Side-chain changes in a minibinder for a bacterial single-stranded DNA endonuclease

The target is a bacterial single-stranded DNA endonuclease: MILLTPELRLALRANDLSRRAWDKTSQRFDPPPVVKLFSPIGAATWLATELAEDDDTLFGLADLGFGCPELGYFSLSEIAAVRLPFGLGVERDLTFETTFALSVWTDCARRAGSILSAQTHLRRAAQGGSTPGTDPDLPQHSGEPDGG

The starting minibinder is: FSPDFNRGMEQMKRLLSYLRSFKKMLDKAEGDGDDALAAMLRSVIAGTKKHFLIRYDNVYTSASDEERRILDAIKAKAMGI

Modelled complex:
């Protein structure tokens, strides 16, 4: 699987350039994640907003599945080199879209203990705000962590 | 079908393919008495089902009635593994 399409690379590069431009002002640059990468084995997940000019250094939120989501830099080539059991590797989430800023993701993932749980909570929050006459309040597994 | 549905179905079909392969390997490991491999495969299957359900949820709310019928059918296949 191709981890970054040409379009995704351009979007991530554009965010890097925008951050540099905004650093010259008093404005904070806090874009939504552009791409989600995940391990099909286990819970490791990466959300990225920026790609540096070296075409390898990503910035975003990483969750290796141990309850410690961390904001920082990570290498695309290192992620692409991951070899999992059964001949698998890291994949791109083809369904991932978000309007929530990276800081919102980071806060939610730290409270929930994982990016996976945060995605469920934030998707429900977005849908609850836009659902016309449908009640999403369900008593079953709502995606909220049981004890974090 | 919508682009969101098409992308979601692509990913869910891939994850279902993984689940089928893991189930075949699990059945073999259990028949061979390889308890360590069987335990790993059960954990892998559970995790892959979680990834599947994330994609299902991501596309379901905006899906049409026809798309939802298709989504429910593939979900039943994946969760039945």

All complexes here are computer models, so both the structures and the binding outcomes are predicted rather than measured.

The starting design is the first reference. Glu10, on the binder's first helix, rests against target Leu94. How would lysine in place of Glu10 alter the interaction?

Prediction: It would weaken it. The variant has no reliably modelled binding position. The charge reversal may be responsible, though the Leu94 contact alone does not explain it.

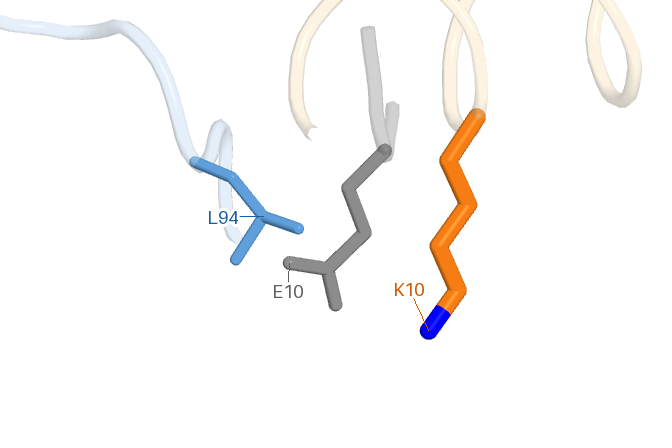
Lysine (orange) in place of binder Glu10 (gray), with target Leu94 (blue). These views use one predicted model apiece and draw its polar contacts as dashes; the text goes by what most predictions agree on, which may be fewer bonds.

Binder Arg14, a turn further along, only grazes target Met1 and Glu91. Should we expect histidine in place of Arg14 to leave binding intact, or alter it?

Prediction: Alter it, for the worse. No dependable complex emerges, and arginine's faint contacts offer little explanation.

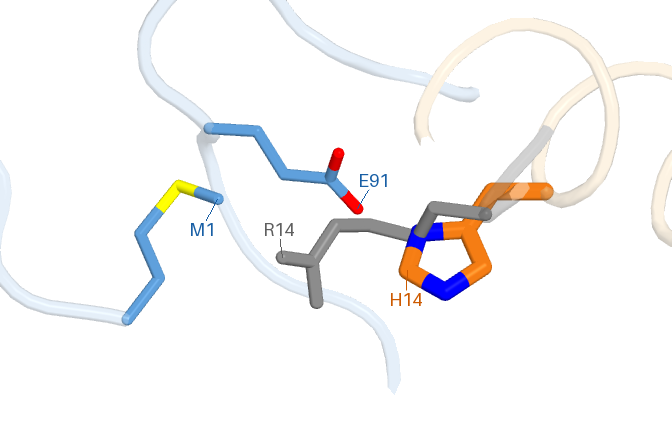
Histidine in place of binder Arg14, with target Met1 and Glu91.

On the binder's second helix, Val44 lies against Ile41 in a target loop. How does the variant with alanine in place of Val44 stack up against the reference on binding?

Prediction: Far ahead of it. Alanine still meets Ile41, which suggests that a methyl group is enough here and that branched valine crowds the loop. This variant becomes the reference.

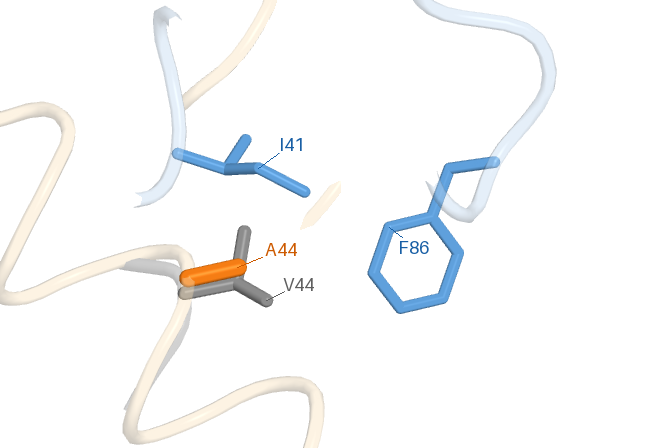
Alanine in place of binder Val44, with target Ile41 and Phe86.

Binder Glu10 still touches target Leu94. What would glycine in place of Glu10 do to the interaction?

Prediction: It would weaken it greatly. The binder's placement becomes uncertain. Glycine has no side chain to offer Leu94, and its flexibility may also loosen the helix.

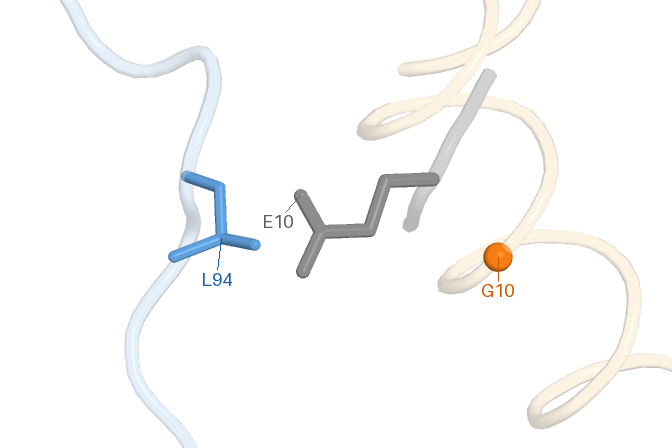
Glycine in place of binder Glu10, with target Leu94.

Arg7, early in the binder's first helix, brushes target Leu94 and Glu97. Would methionine in place of Arg7 preserve binding, or shift it?

Prediction: Shift it, much for the worse. No convincing bound arrangement appears. Methionine is long but neutral, so lost attraction to the acidic Glu97 is a plausible cause.

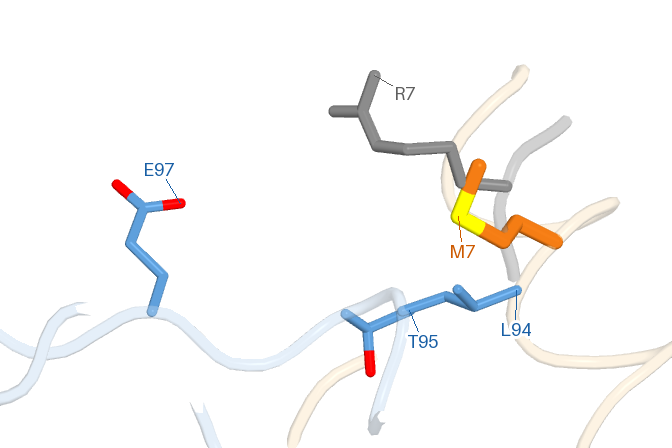
Methionine in place of binder Arg7, with target Leu94, Thr95 and Glu97.

Gln11, on the same binder helix, nestles against target Phe38, Asp93 and Leu94 and hydrogen-bonds to the backbone of Arg92 and Leu94. Where does leucine in place of Gln11 put binding relative to the reference?

Prediction: Far behind it. The model cannot place this binder with confidence. Leucine has similar bulk but lacks the amide, probably leaving the target loop's backbone without a hydrogen-bonding partner.

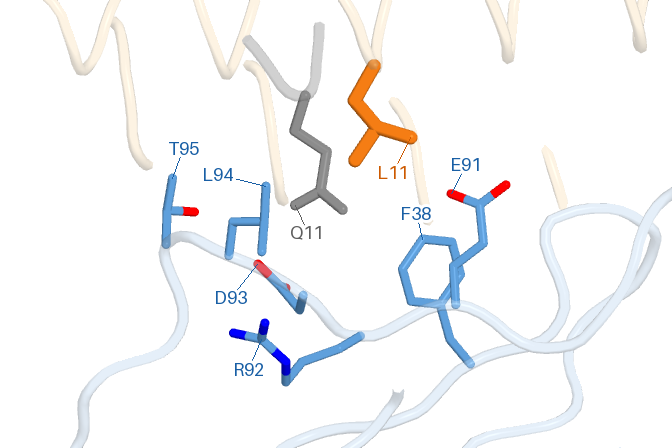
Leucine in place of binder Gln11, with target Phe38 and Glu91 through Thr95.

How would isoleucine in place of binder Glu10, the neighbour of target Leu94, affect the interaction?

Prediction: It would weaken it sharply. The bound position is again unclear. A hydrophobic side chain might seem to suit Leu94, but lysine, glycine and isoleucine all fall short, suggesting that glutamate's negative charge matters, perhaps along with its ease in a helix.

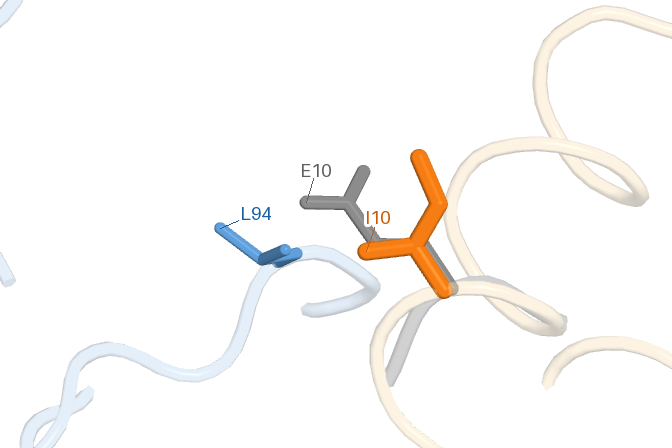
Isoleucine in place of binder Glu10, with target Leu94.

Lys50, on the binder's second helix, leans on Leu116 in a target helix. Should we expect arginine in place of Lys50 to leave binding as it is, or move it?

Prediction: Move it, for the better. Arginine keeps the Leu116 contact and adds a hydrogen bond to target Ser117, likely thanks to its longer reach and broad polar tip. Arg50 joins Ala44 in the reference.

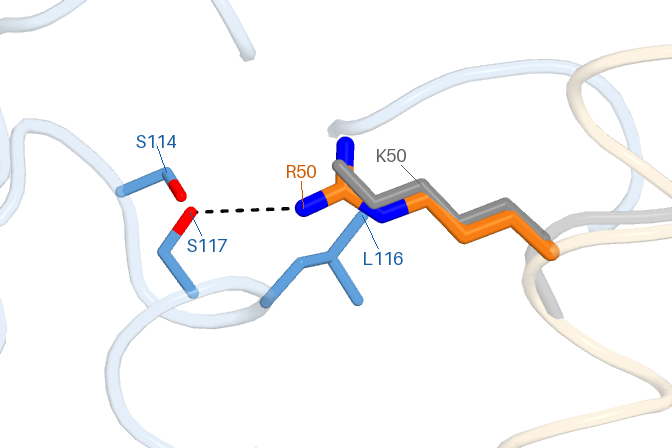
Arginine in place of binder Lys50, with target Ser114, Leu116 and Ser117.

Tyr18, on the binder's first helix, presses against target Pro40, Leu88 and Glu91 and hydrogen-bonds to Glu91. How does binding with asparagine in place of Tyr18 compare with the reference?

Prediction: It falls far behind. There is no trustworthy complex to inspect, but asparagine is probably too short to span these loop residues, and it lacks a ring to cover the nonpolar ones.

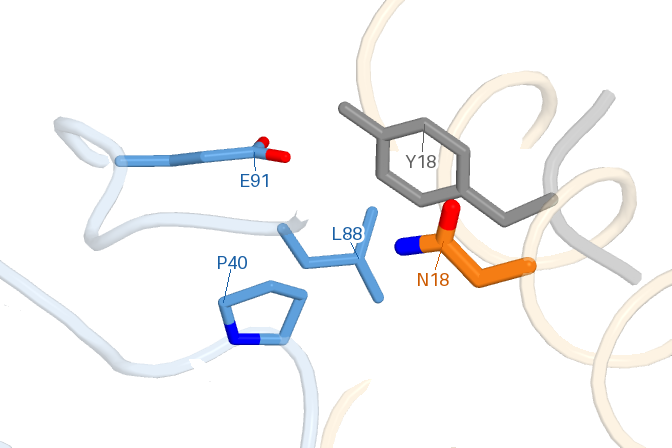
Asparagine in place of binder Tyr18, with target Pro40, Leu88 and Glu91.

Leu37, on the binder's second helix, contacts Phe86 in a target loop. How would alanine in place of Leu37 alter the interaction?

Prediction: It would weaken it greatly. Alanine makes no lasting contact with the target. The aromatic ring of Phe86 appears to need a longer hydrophobic side chain to reach it from here.

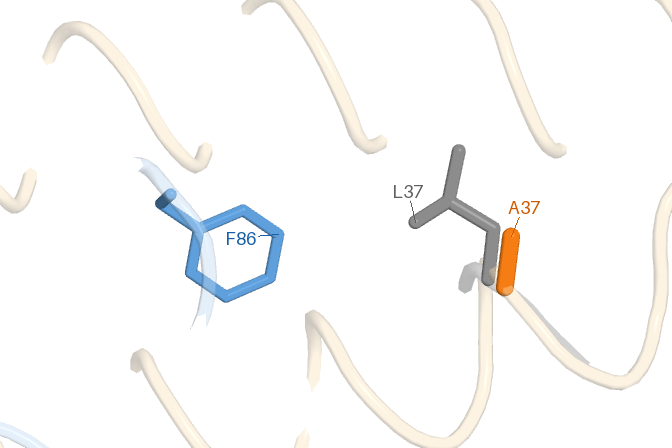
Alanine in place of binder Leu37, with target Phe86.

Arg55, on the binder's second helix, touches target Phe38, Asp93 and Thr95. It forms a salt bridge with Asp93 but also sits near the target's positively charged Lys36. Would tyrosine in place of Arg55 leave binding intact, or alter it?

Prediction: Alter it, for the worse. Tyrosine meets Phe38 and Asp93, without the salt bridge or the Thr95 contact. Binder Ile54 gains contact with target Leu116, but binder Gln11 parts from Phe38, and binder Thr61 loses its hydrogen bond to target Gln127. The rigid ring may disturb the surrounding fit.

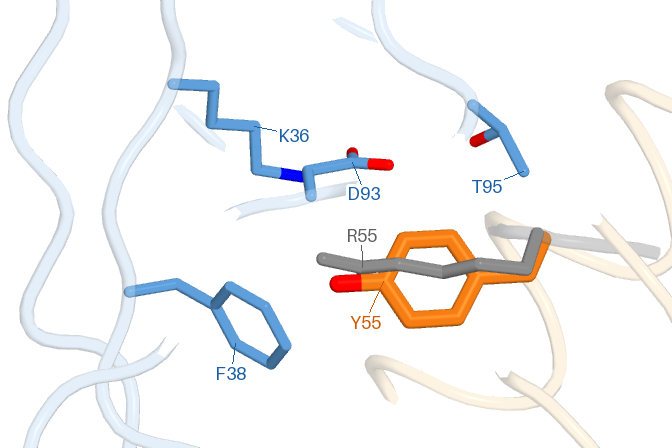
Tyrosine in place of binder Arg55, with target Lys36, Phe38, Asp93 and Thr95.

A turn later, binder Val59 sits against target Thr95. How does the variant with arginine in place of Val59 measure up to the reference on binding?

Prediction: Behind it. Arginine still touches Thr95, but binder Gln11 and Arg55 no longer lie snugly against target Asp93, and Gln11 loses its hydrogen bond to the backbone of target Arg92. The added bulk and charge seem to unsettle this loop's contacts.

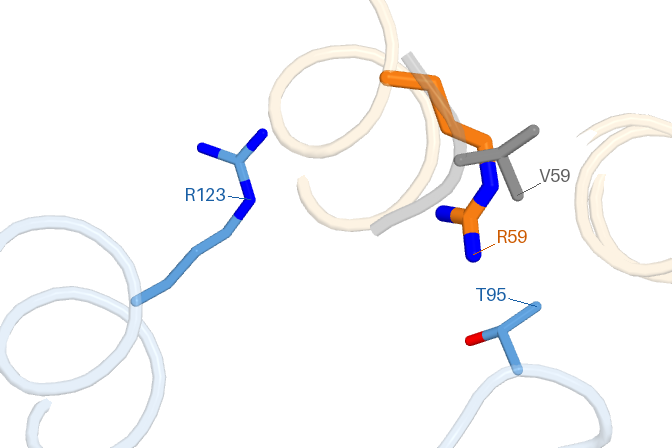
Arginine in place of binder Val59, with target Thr95 and Arg123.

Asp4, near the start of the binder's first helix, lies close to target Glu97, and both are negatively charged. What would leucine in place of Asp4 do to the interaction?

Prediction: It would strengthen it. Leucine settles against target Thr95, binder Arg7 gains a salt bridge with Glu97, and binder Asn58 gains a hydrogen bond to target Gln119. Relief of repulsion and new packing probably both help. Leu4 is carried into the reference.

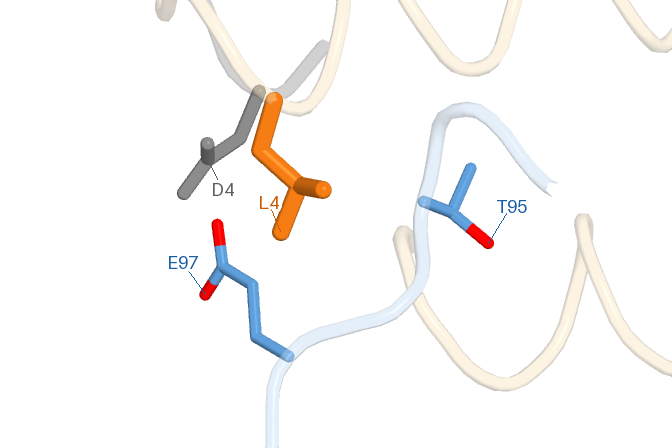
Leucine in place of binder Asp4, with target Thr95 and Glu97.

Binder Arg7 now pairs with target Glu97, lies along target Leu94 and hydrogen-bonds to that leucine's backbone. Should we expect phenylalanine in place of Arg7 to preserve binding, or shift it?

Prediction: Shift it, much for the worse. The model finds no reliable placement. Like methionine, phenylalanine lacks the positive charge and hydrogen-bond donors that this site seems to favor.

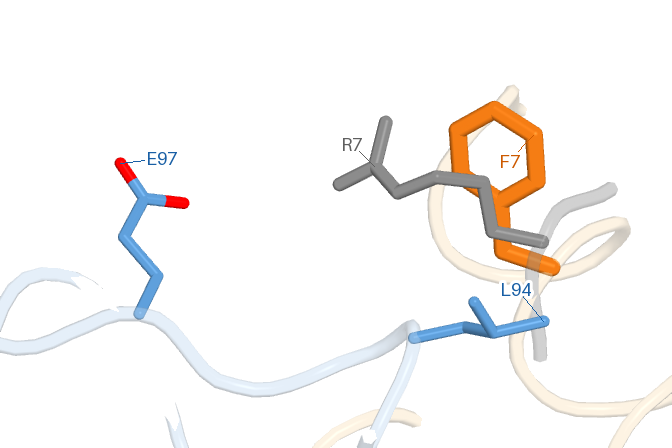
Phenylalanine in place of binder Arg7, with target Leu94 and Glu97.

Binder Arg14 makes only glancing contact with target Met1, Glu91 and Leu94. Where does valine in place of Arg14 leave binding relative to the reference?

Prediction: Roughly level. Valine has no persistent target contact, so arginine's light touches appear dispensable, and histidine's earlier setback may reflect something particular to histidine. The reference keeps Arg14.

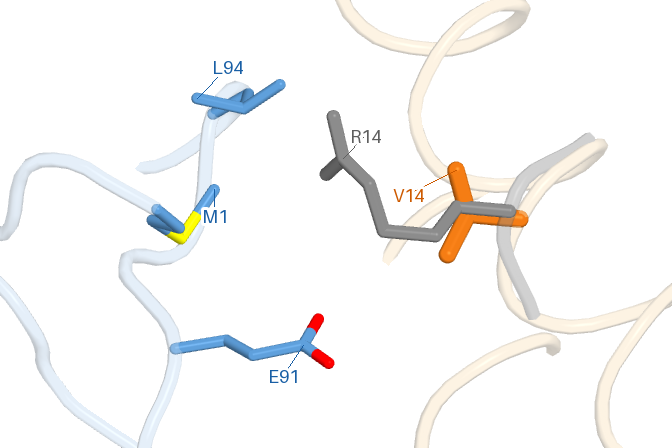
Valine in place of binder Arg14, with target Met1, Glu91 and Leu94.

Binder Arg55 still contacts target Phe38 and Thr95 and pairs with Asp93, close to Lys36. How would leucine in place of Arg55 affect the interaction?

Prediction: It would likely make no difference. Leucine touches only Thr95. Binder Gln11 trades contact with Asp93 for a hydrogen bond to target Glu91, binder Ile54 reaches target Leu116, and binder Asn58 loses its bond to target Gln119. The gains, with less repulsion from Lys36, may balance the losses, so the missing salt bridge is unlikely to explain tyrosine's result alone. Arg55 stays.

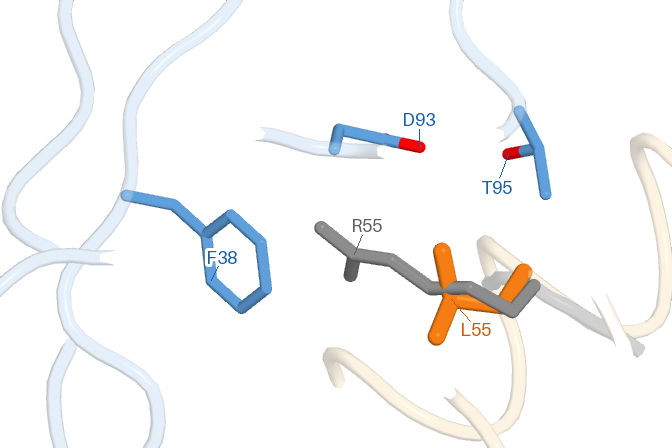
Leucine in place of binder Arg55, with target Phe38, Asp93 and Thr95.

The best design overall carries Leu4, Ala44 and Arg50 and is predicted to bind far better than the start: FSPLFNRGMEQMKRLLSYLRSFKKMLDKAEGDGDDALAAMLRSAIAGTKRHFLIRYDNVYTSASDEERRILDAIKAKAMGI

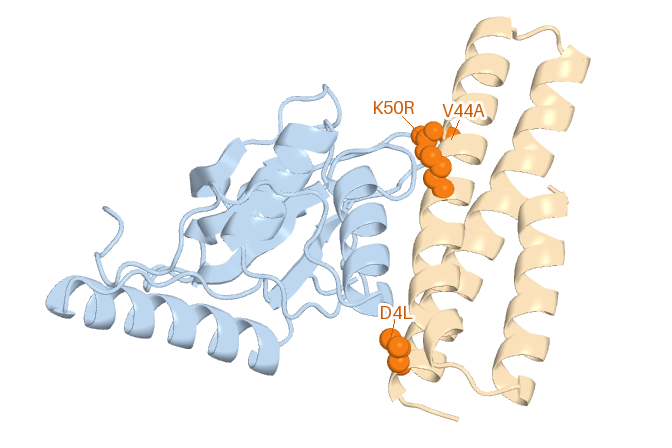
The whole final complex, with the target pale blue, the binder pale orange and the changed side chains Leu4, Ala44 and Arg50 as orange spheres.

For this target, the predictions favor a binder that matches its loops with both polar and hydrophobic side chains. Along the target's Arg92 to Glu97 stretch, they favor binder Arg7 for its positive charge, glutamate at position 10, Gln11 for hydrogen bonds to the backbone, and nonpolar leucine at position 4. Around target Pro40, Ile41, Phe86 and Leu88, they favor the binder's aromatic Tyr18, hydrophobic Leu37 and small Ala44. Arginine is preferred to lysine at binder position 50, although its contacts do not stand out in the final model.

Other binder residues support the modelled interface but go untested. Phe22, Met25, Met40 and Leu41 surround target Phe86, His51 bonds to the backbone of target Ser39 and Gly42, and Asn58 and Thr61 bond to target Gln119 and Gln127, respectively.

The predictions tolerate valine at binder position 14 and leucine at 55, but disfavor histidine and tyrosine, respectively. They also argue against an acid facing target Glu97, arginine at binder position 59, shortening Tyr18 or Leu37, and exchanging Arg7, Glu10 or Gln11 for hydrophobic side chains.